# Shaping a minibinder against acyloxyacyl hydrolase

The target was acyloxyacyl hydrolase from Acidithiobacillaceae.

Target sequence: MRYPFLSLCRPMLRSGSFIALSLLAPAAQAVQIMGNSAPYLSVGAGVFNLVGAVNAYGYNHTPAEINVEYQTGDKLYGIGFAWGLLANSDGGVDGYGGLYSNIALTPHWILTPLAALSGYRQGSSKDLGSTFLFRLELGLAYQLDNGSRVGLKIAHLSNGDLYARNPGENEVLLTYAFPLD

Starting minibinder sequence: DNFSFRFYFDADGNLVAAELFDADTDEVVSRIINGPDGTATAELRDDDGYIVTLTIDADTFEITFELAPDPN

Predicted complex (target, then binder):
Amino acid sequence: MRYPFLSLCRPMLRSGSFIALSLLAPAAQAVQIMGNSAPYLSVGAGVFNLVGAVNAYGYNHTPAEINVEYQTGDKLYGIGFAWGLLANSDGGVDGYGGLYSNIALTPHWILTPLAALSGYRQGSSKDLGSTFLFRLELGLAYQLDNGSRVGLKIAHLSNGDLYARNPGENEVLLTYAFPLD
Amino acid sequence: DNFSFRFYFDADGNLVAAELFDADTDEVVSRIINGPDGTATAELRDDDGYIVTLTIDADTFEITFELAPDPN
């Protein structure tokens, strides 16, 4: 069974949303912004510059990426700091730092948004129009009994139209994170 | 446990797939498939016998979510 979540939610939330939400009652869980914890080290691997099969303009390669991200355990109102580094197999490198949160959707499922500032060096990878970029992440992970987290992360790099060109790129990563005690 | 990553490339050096697996059991717990039609699929197995699947349209960045019982 498939749930086309993002493409169906917007039109239905305007006038008829209350009826649709009552039909989802069996899946209700308390959502909780997580507080202080051990710091985590997250290792990610996947695709840099997710594109379709054909890109008629510009860089169309989808190299492999490795990502490492440190997430502070101490948080203020559930907001912590994270910084990370990625390298792709075309020689692109990006370092970033910003704010993140952990949101418990269930006792095991954790949603992890991040917003960061970054510096990018393209190497032979995609020209992103600037060295300075914004990074957005959204991670979804299953927390194992030992505290480690196995998950997926999507990410976006762009300069927010602060520069003449803003090509941007999107990433999909598998993640493995473990607490640093 | 002892998780590791595995990459699969095409002849041009594009990533076709990636796997996160338990190195002790060789069990794949998460997978990305970068489809030839501009669609990426990412899946994650939970401990309750379900597979979470995200399907991402690389051109529009529309994401569809699927939760289904593990057929195995």

All structures and changes in binding described here were predicted by computation, not measured.

## The binder's first three strands

Given F7Y+S30F, the first mutant was expected to fall short of the starting design in binding the target. Binder Phe7 had rested on target Ala45 and Ala64, while binder Ser30 had only grazed target Gly151, Leu152 and Leu174. The mutant could not be placed reliably on the target. A hydroxyl on a nonpolar patch or a bulky ring in place of serine might have been responsible. The starting design remained the current lead.

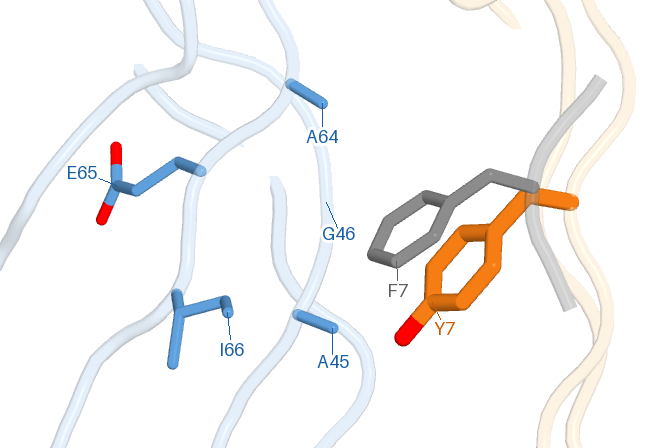
F7Y near target Ala45, Ala64 and Ile66, with the old side chain gray, the new one orange and target residues blue. Dashes in these pictures mark polar contacts in a single prediction; only those that persist from model to model count as bonds in the text.

Mutant A18F behaved in the prediction as a weaker binder than the current lead. Ala18, on the binder's second strand, had made only glancing contact with target Leu174. A larger hydrophobic side chain can fill a gap, but this mutant yielded no dependable bound structure, so there may have been too little room for a ring.

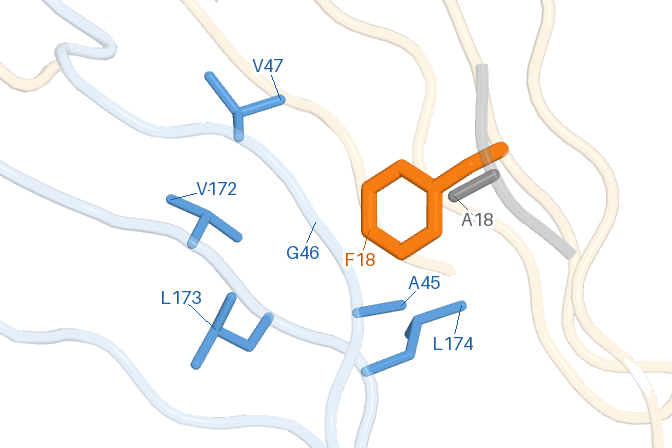
A18F beside target Ala45, Val47, Val172 and Leu174.

The predicted effect of F3T+S30V was unfavorable for binding. Phe3, on the binder's first strand, had lain against target Leu144, Val150 and Tyr176. Small, polar threonine probably covered that hydrophobic patch poorly. However, the mutant's placement was uncertain, and the effect of valine at binder position 30 could not be separated out.

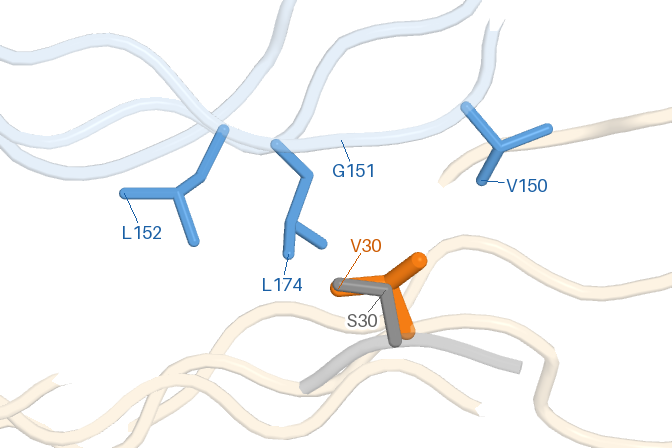
S30V beside target Val150, Gly151, Leu152 and Leu174.

## The hydrophobic face of the sheet

The computed binding outcome for L44F+I56F, compared with the current lead, was a large gain. On the binder's fourth strand, Phe44 kept leucine's contacts with target Trp109 and Leu152 but gave up Val150 and Gly151. On the fifth, Phe56 kept isoleucine's contacts with target Leu50 and Val172 and also reached Asn170, suggesting room for a broad ring.

The binder shifted as well. Its Asp1 gained a hydrogen bond to target Asn146, its Ile63 met target Ile154, and its Asn34 traded a hydrogen bond to target Thr62 for packing against Val47. Binder Phe3 and Leu20 lost some packing. Neither mutation could be credited alone, and both were carried into the new lead.

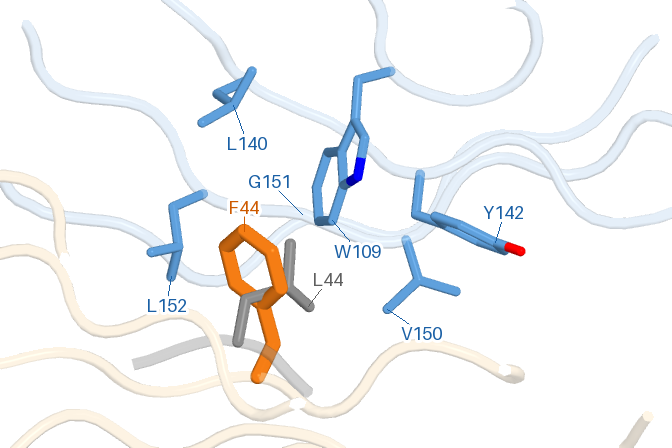
L44F among target Trp109, Val150, Gly151 and Leu152.

With F3I, the mutant was expected to bind about as well as the current lead. Binder Ile3 leaned on target Tyr176 just as Phe3 did in that lead, although the binder moved and its Asp1 lost the bond to target Asn146. Another sizeable hydrophobic residue apparently sufficed here, but it offered no advantage and Phe3 stayed.

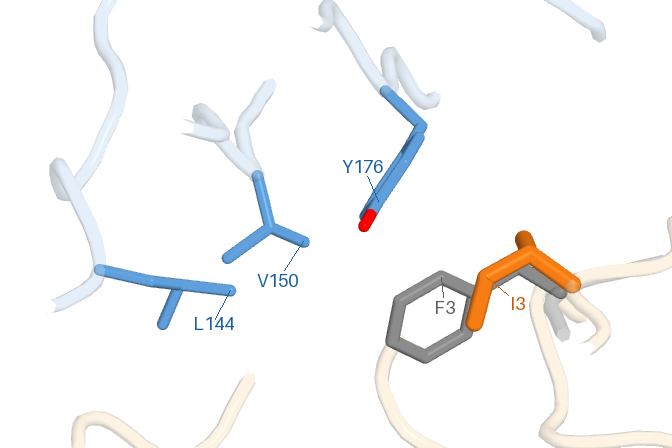
F3I next to target Leu144, Val150 and Tyr176.

## The first hairpin and its surroundings

Mutant N14Y+I32L was modelled as a poorer binder than the current lead. In the binder's loop, Asn14 had hydrogen-bonded to target His61 and the backbone of Thr62. Tyrosine held on to His61 alone, and binder Asp12 lost its backbone bond to that histidine. On the binder's third strand, Leu32 kept target Val172 and Leu174 but exchanged Leu173 for Val47. The lost loop bonds or the altered side-chain branching may have outweighed new contacts elsewhere.

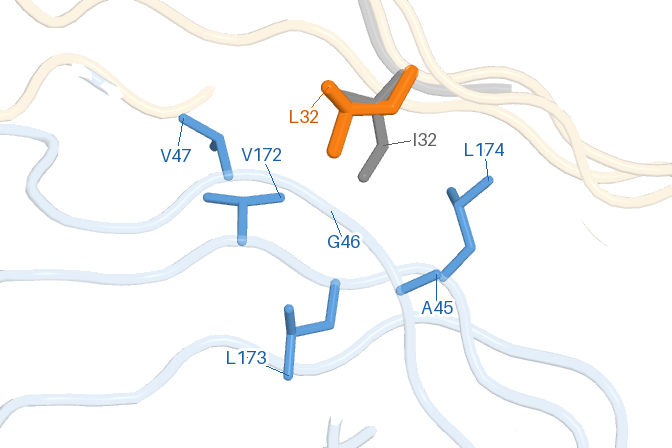
I32L beside target Val47, Val172, Leu173 and Leu174.

For F5I+E62Q, the computed effect on binding was unfavorable. Binder Phe5 had spread from the first strand across target Val43, Gly44, Ala45 and Leu174, whereas isoleucine reached only Ala45. Glycine leaves a hollow in a sheet's surface that a flat ring can cover, which may explain the difference. On the binder's sixth strand, Glu62 had touched target Pro4, while Gln62 merely brushed Leu8, and this too could have contributed.

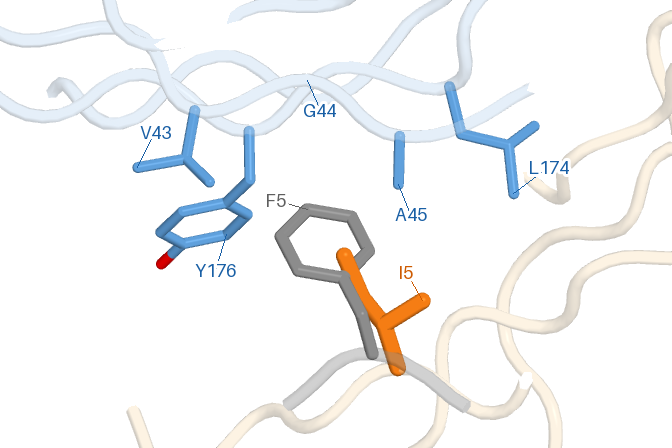
F5I over target Val43, Gly44, Ala45 and Leu174.

Against the current lead, the predicted binding outcome for F7P+E62Y was a large loss. Binder Phe7 had covered target Ala45, Ala64 and Ile66, but proline made no lasting contact. Proline also lacks the backbone hydrogen used in strand pairing, so it may have distorted the sheet. Binder Tyr62 met target Arg10 in place of Pro4, and the shifted binder lost packing between its Ile32 and target Leu173 and between its Phe44 and target Leu152.

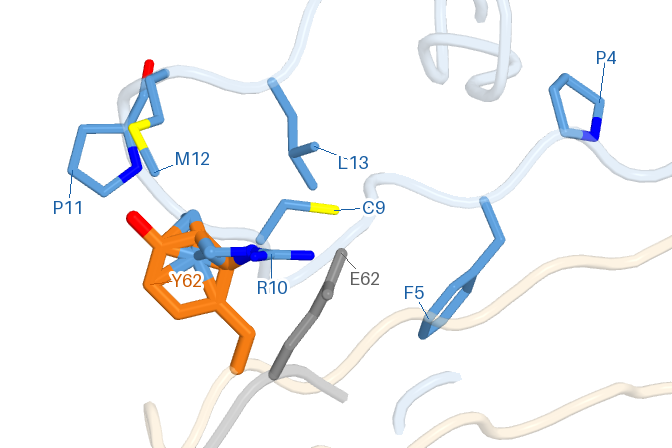
E62Y near target Pro4, Phe5, Arg10 and Pro11.

Given L15V, the mutant was expected to roughly equal the current lead in binding. The shorter side chain in the binder's loop lost target Gly46 but retained Val47, Ala64 and the backbone-to-backbone hydrogen bond with Thr62. As the binder shifted, its Phe7 picked up target Gly46 and its Asp59 bonded to the backbone of target Ala53, perhaps compensating. The mutation was not kept.

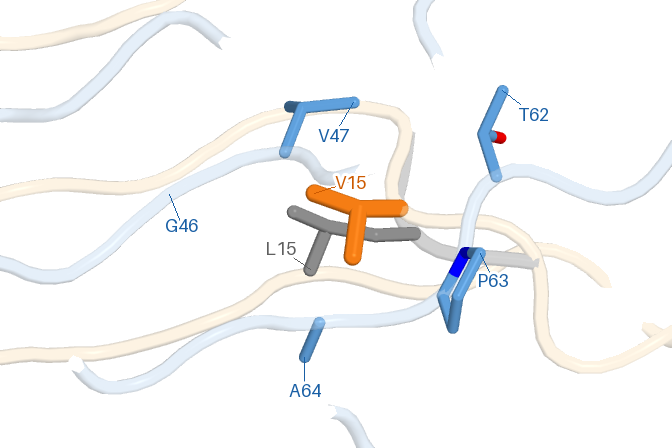
L15V beside target Gly46, Val47, Thr62 and Ala64.

Mutant A18Y behaved computationally as a far weaker binder than the current lead. Unlike alanine, binder Tyr18 pressed against target Ala45, Gly46, Leu173 and Leu174 and hydrogen-bonded to the backbone of Val172. Yet the binder moved, and its Ile32, Val52 and Phe56 lost target Leu173, Trp109 and Asn170, respectively. Together with A18F, this suggested that a ring here disturbed the wider fit, whatever it gained locally.

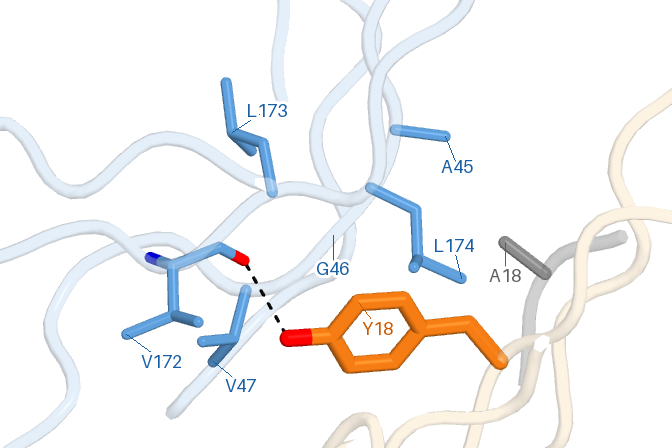
A18Y among target Ala45, Gly46, Val172, Leu173 and Leu174.

## The patch around target Trp109

The predicted effect of F44L+T55I was strongly favorable for binding, and this mutant became the current lead. Restored binder Leu44 regained target Val150 and Gly151 while keeping Trp109 and Leu152. Binder Leu20 recovered target Val150, binder Ser30 settled against target Leu174, and binder Glu66 formed a salt bridge with target Arg2.

Position 55, on the binder's fifth strand, had no persistent target contact as either residue, so contacts did not explain any role it played. Leucine may simply have fitted position 44 better, but the mutations were not tested apart.

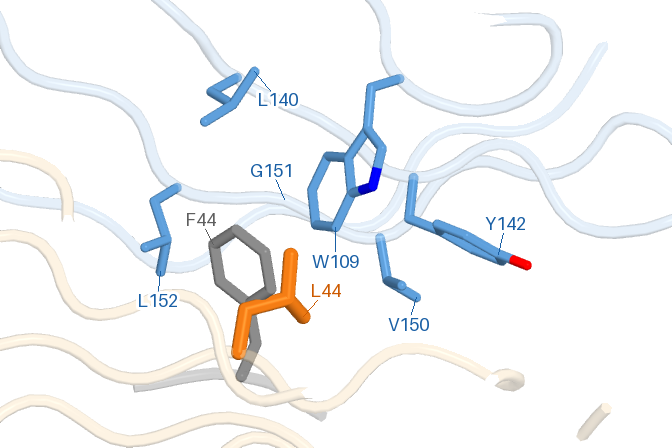
F44L among target Trp109, Val150, Gly151 and Leu152.

For D1Y+D46E, the modelled binding outcome was a large loss relative to the current lead. Binder Tyr1 gave up the hydrogen bond to target Asn146 and found no steady replacement. Binder Asp46, on the fourth strand, had sat against target Trp109 and Tyr142. The longer glutamate kept Trp109 but left Tyr142, hydrogen-bonding to target Thr106 and His108. Binder Asp47 also lost target Tyr142, and binder Leu44 lost target Gly151. The new bonds apparently did not repay these losses.

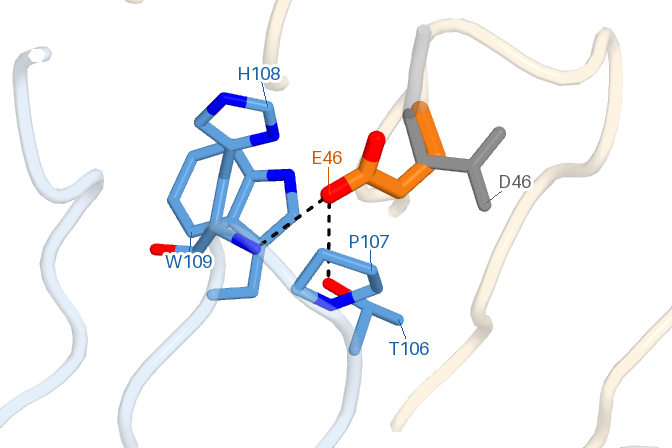
D46E near target Thr106, His108 and Trp109, with the old binder laid onto the new pose.

## The sixth strand

With F61S, the mutant was expected to surpass the current lead in binding, and it took over as the lead. In the preceding lead, binder Phe61 had rested on target Ser17 and Phe18, whereas serine only skimmed target Asn170. Elsewhere, binder Leu54 gained packing against target Val172, and the backbones of binder Ala58 and target Gly52 formed a hydrogen bond. Removing the ring plausibly let the neighboring strand and loop settle closer.

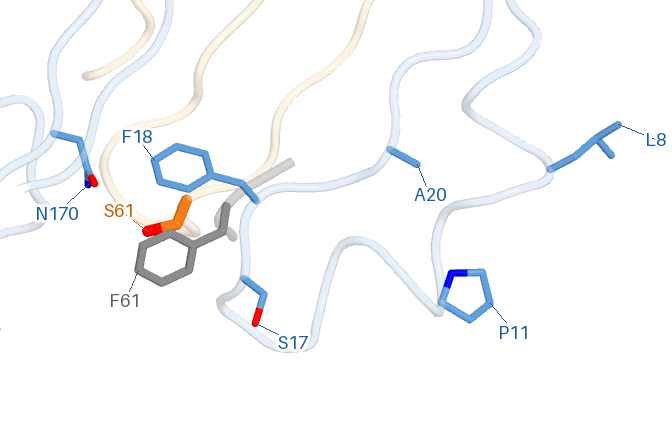
F61S with target Ser17, Phe18 and Asn170.

## The surface around target Val150 and Leu174

Mutant I32L+L44F behaved in the prediction as a compromised binder relative to the current lead. Binder Leu32 again lost target Leu173, this time picking up Gly46 and Val47. Binder Phe44 reached target Tyr142 at the expense of Gly151 and Leu152. Binder Leu20 also came away from target Val150 and Leu174, although binder Asp48 gained a hydrogen bond to target Tyr142. The original side chains seemed to fit better together, though neither mutation was isolated.

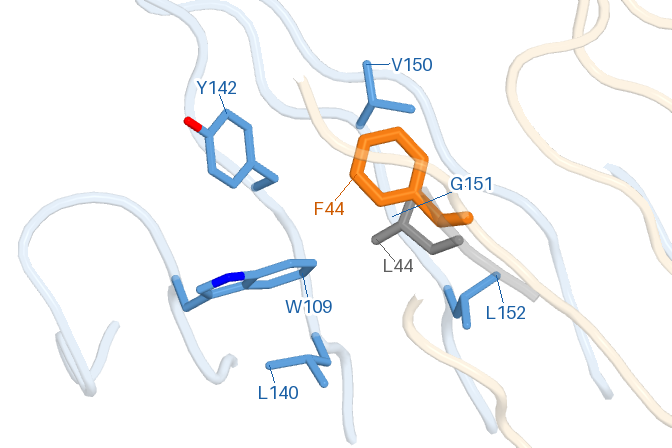
L44F beside target Trp109, Tyr142, Val150 and Leu152.

The computed effect of F5I+L20F was strongly unfavorable for binding. Binder Ile5 again touched only target Ala45. On the binder's second strand, Phe20 kept target Val150 but swapped Leu174 for Tyr176, while binder Phe3 lost target Val150. Both mutated positions thus let go of target Leu174, suggesting that a ring at position 20 could not stand in for the one removed at position 5.

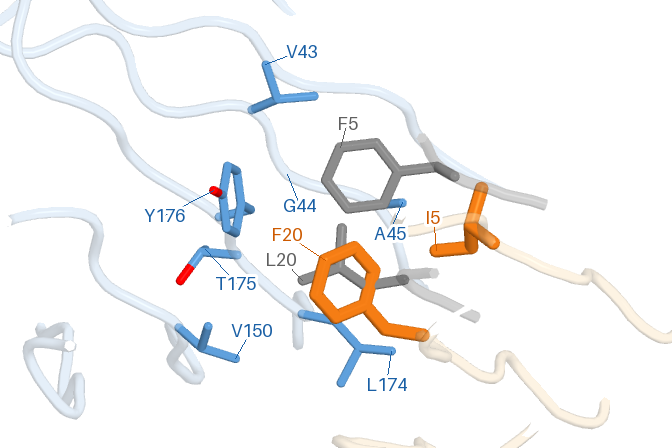
F5I+L20F near target Val43, Ala45, Val150, Leu174 and Tyr176.

The predicted binding outcome for F5I+N14E, set against the current lead, was a large loss. The mutations removed the binder ring that had covered target Val43, Gly44, Ala45 and Leu174, along with the amide at target His61 and Thr62. Unlike asparagine, charged glutamate cannot donate a side-chain hydrogen bond. No trustworthy complex emerged, however, so the cause remained uncertain.

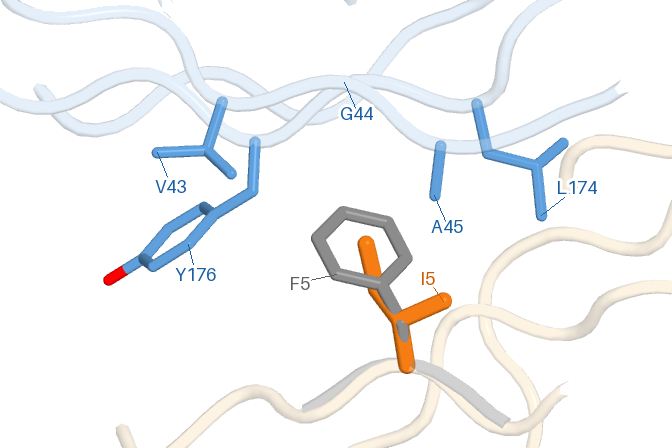
F5I near target Val43, Gly44, Ala45 and Leu174, with the mutant laid onto the earlier design's pose.

## The interface as a whole

The best design carried T55I+I56F+F61S and was predicted to bind far better than the starting design, with a confidently modelled interface.

Final sequence: DNFSFRFYFDADGNLVAAELFDADTDEVVSRIINGPDGTATAELRDDDGYIVTLIFDADTSEITFELAPDPN

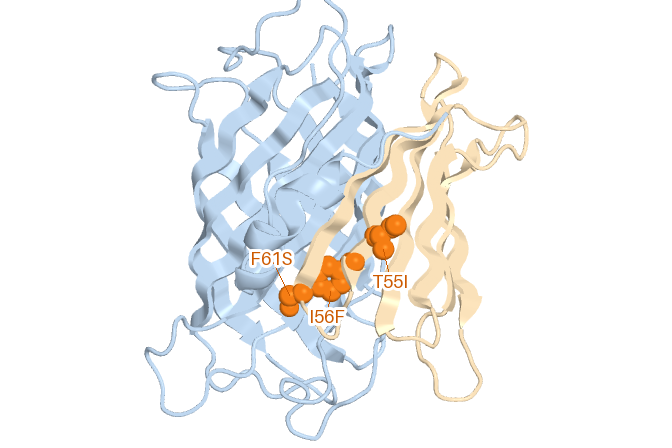
The whole final complex, with the target pale blue, the binder pale orange and the side chains changed from the start as orange spheres.

The predictions favored a broad hydrophobic sheet with side chains sized to the target's surface. Binder Phe5 and Phe7 covered the small residues around target Gly44, Ala45 and Ala64, and binder Phe56 spanned target Leu50, Asn170 and Val172. Aliphatic binder residues Leu20, Ile32 and Leu44 served the surface running from target Leu174 to Trp109. Short polar residues at binder positions 1, 14 and 46 met target Asn146, His61 and Tyr142, respectively. These preferences, like that for binder Ile55, rested on paired mutations and remained tentative.

Single mutations gave clearer guidance. The predictions favored small residues at binder positions 18 and 61, and tolerated isoleucine at 3 and valine at 15. They argued against aromatic rings at 18 and, less directly, against proline at 7, isoleucine at 5 and threonine at 3. Overall, they favored keeping the whole sheet seated over adding contacts at one position at its neighbors' expense.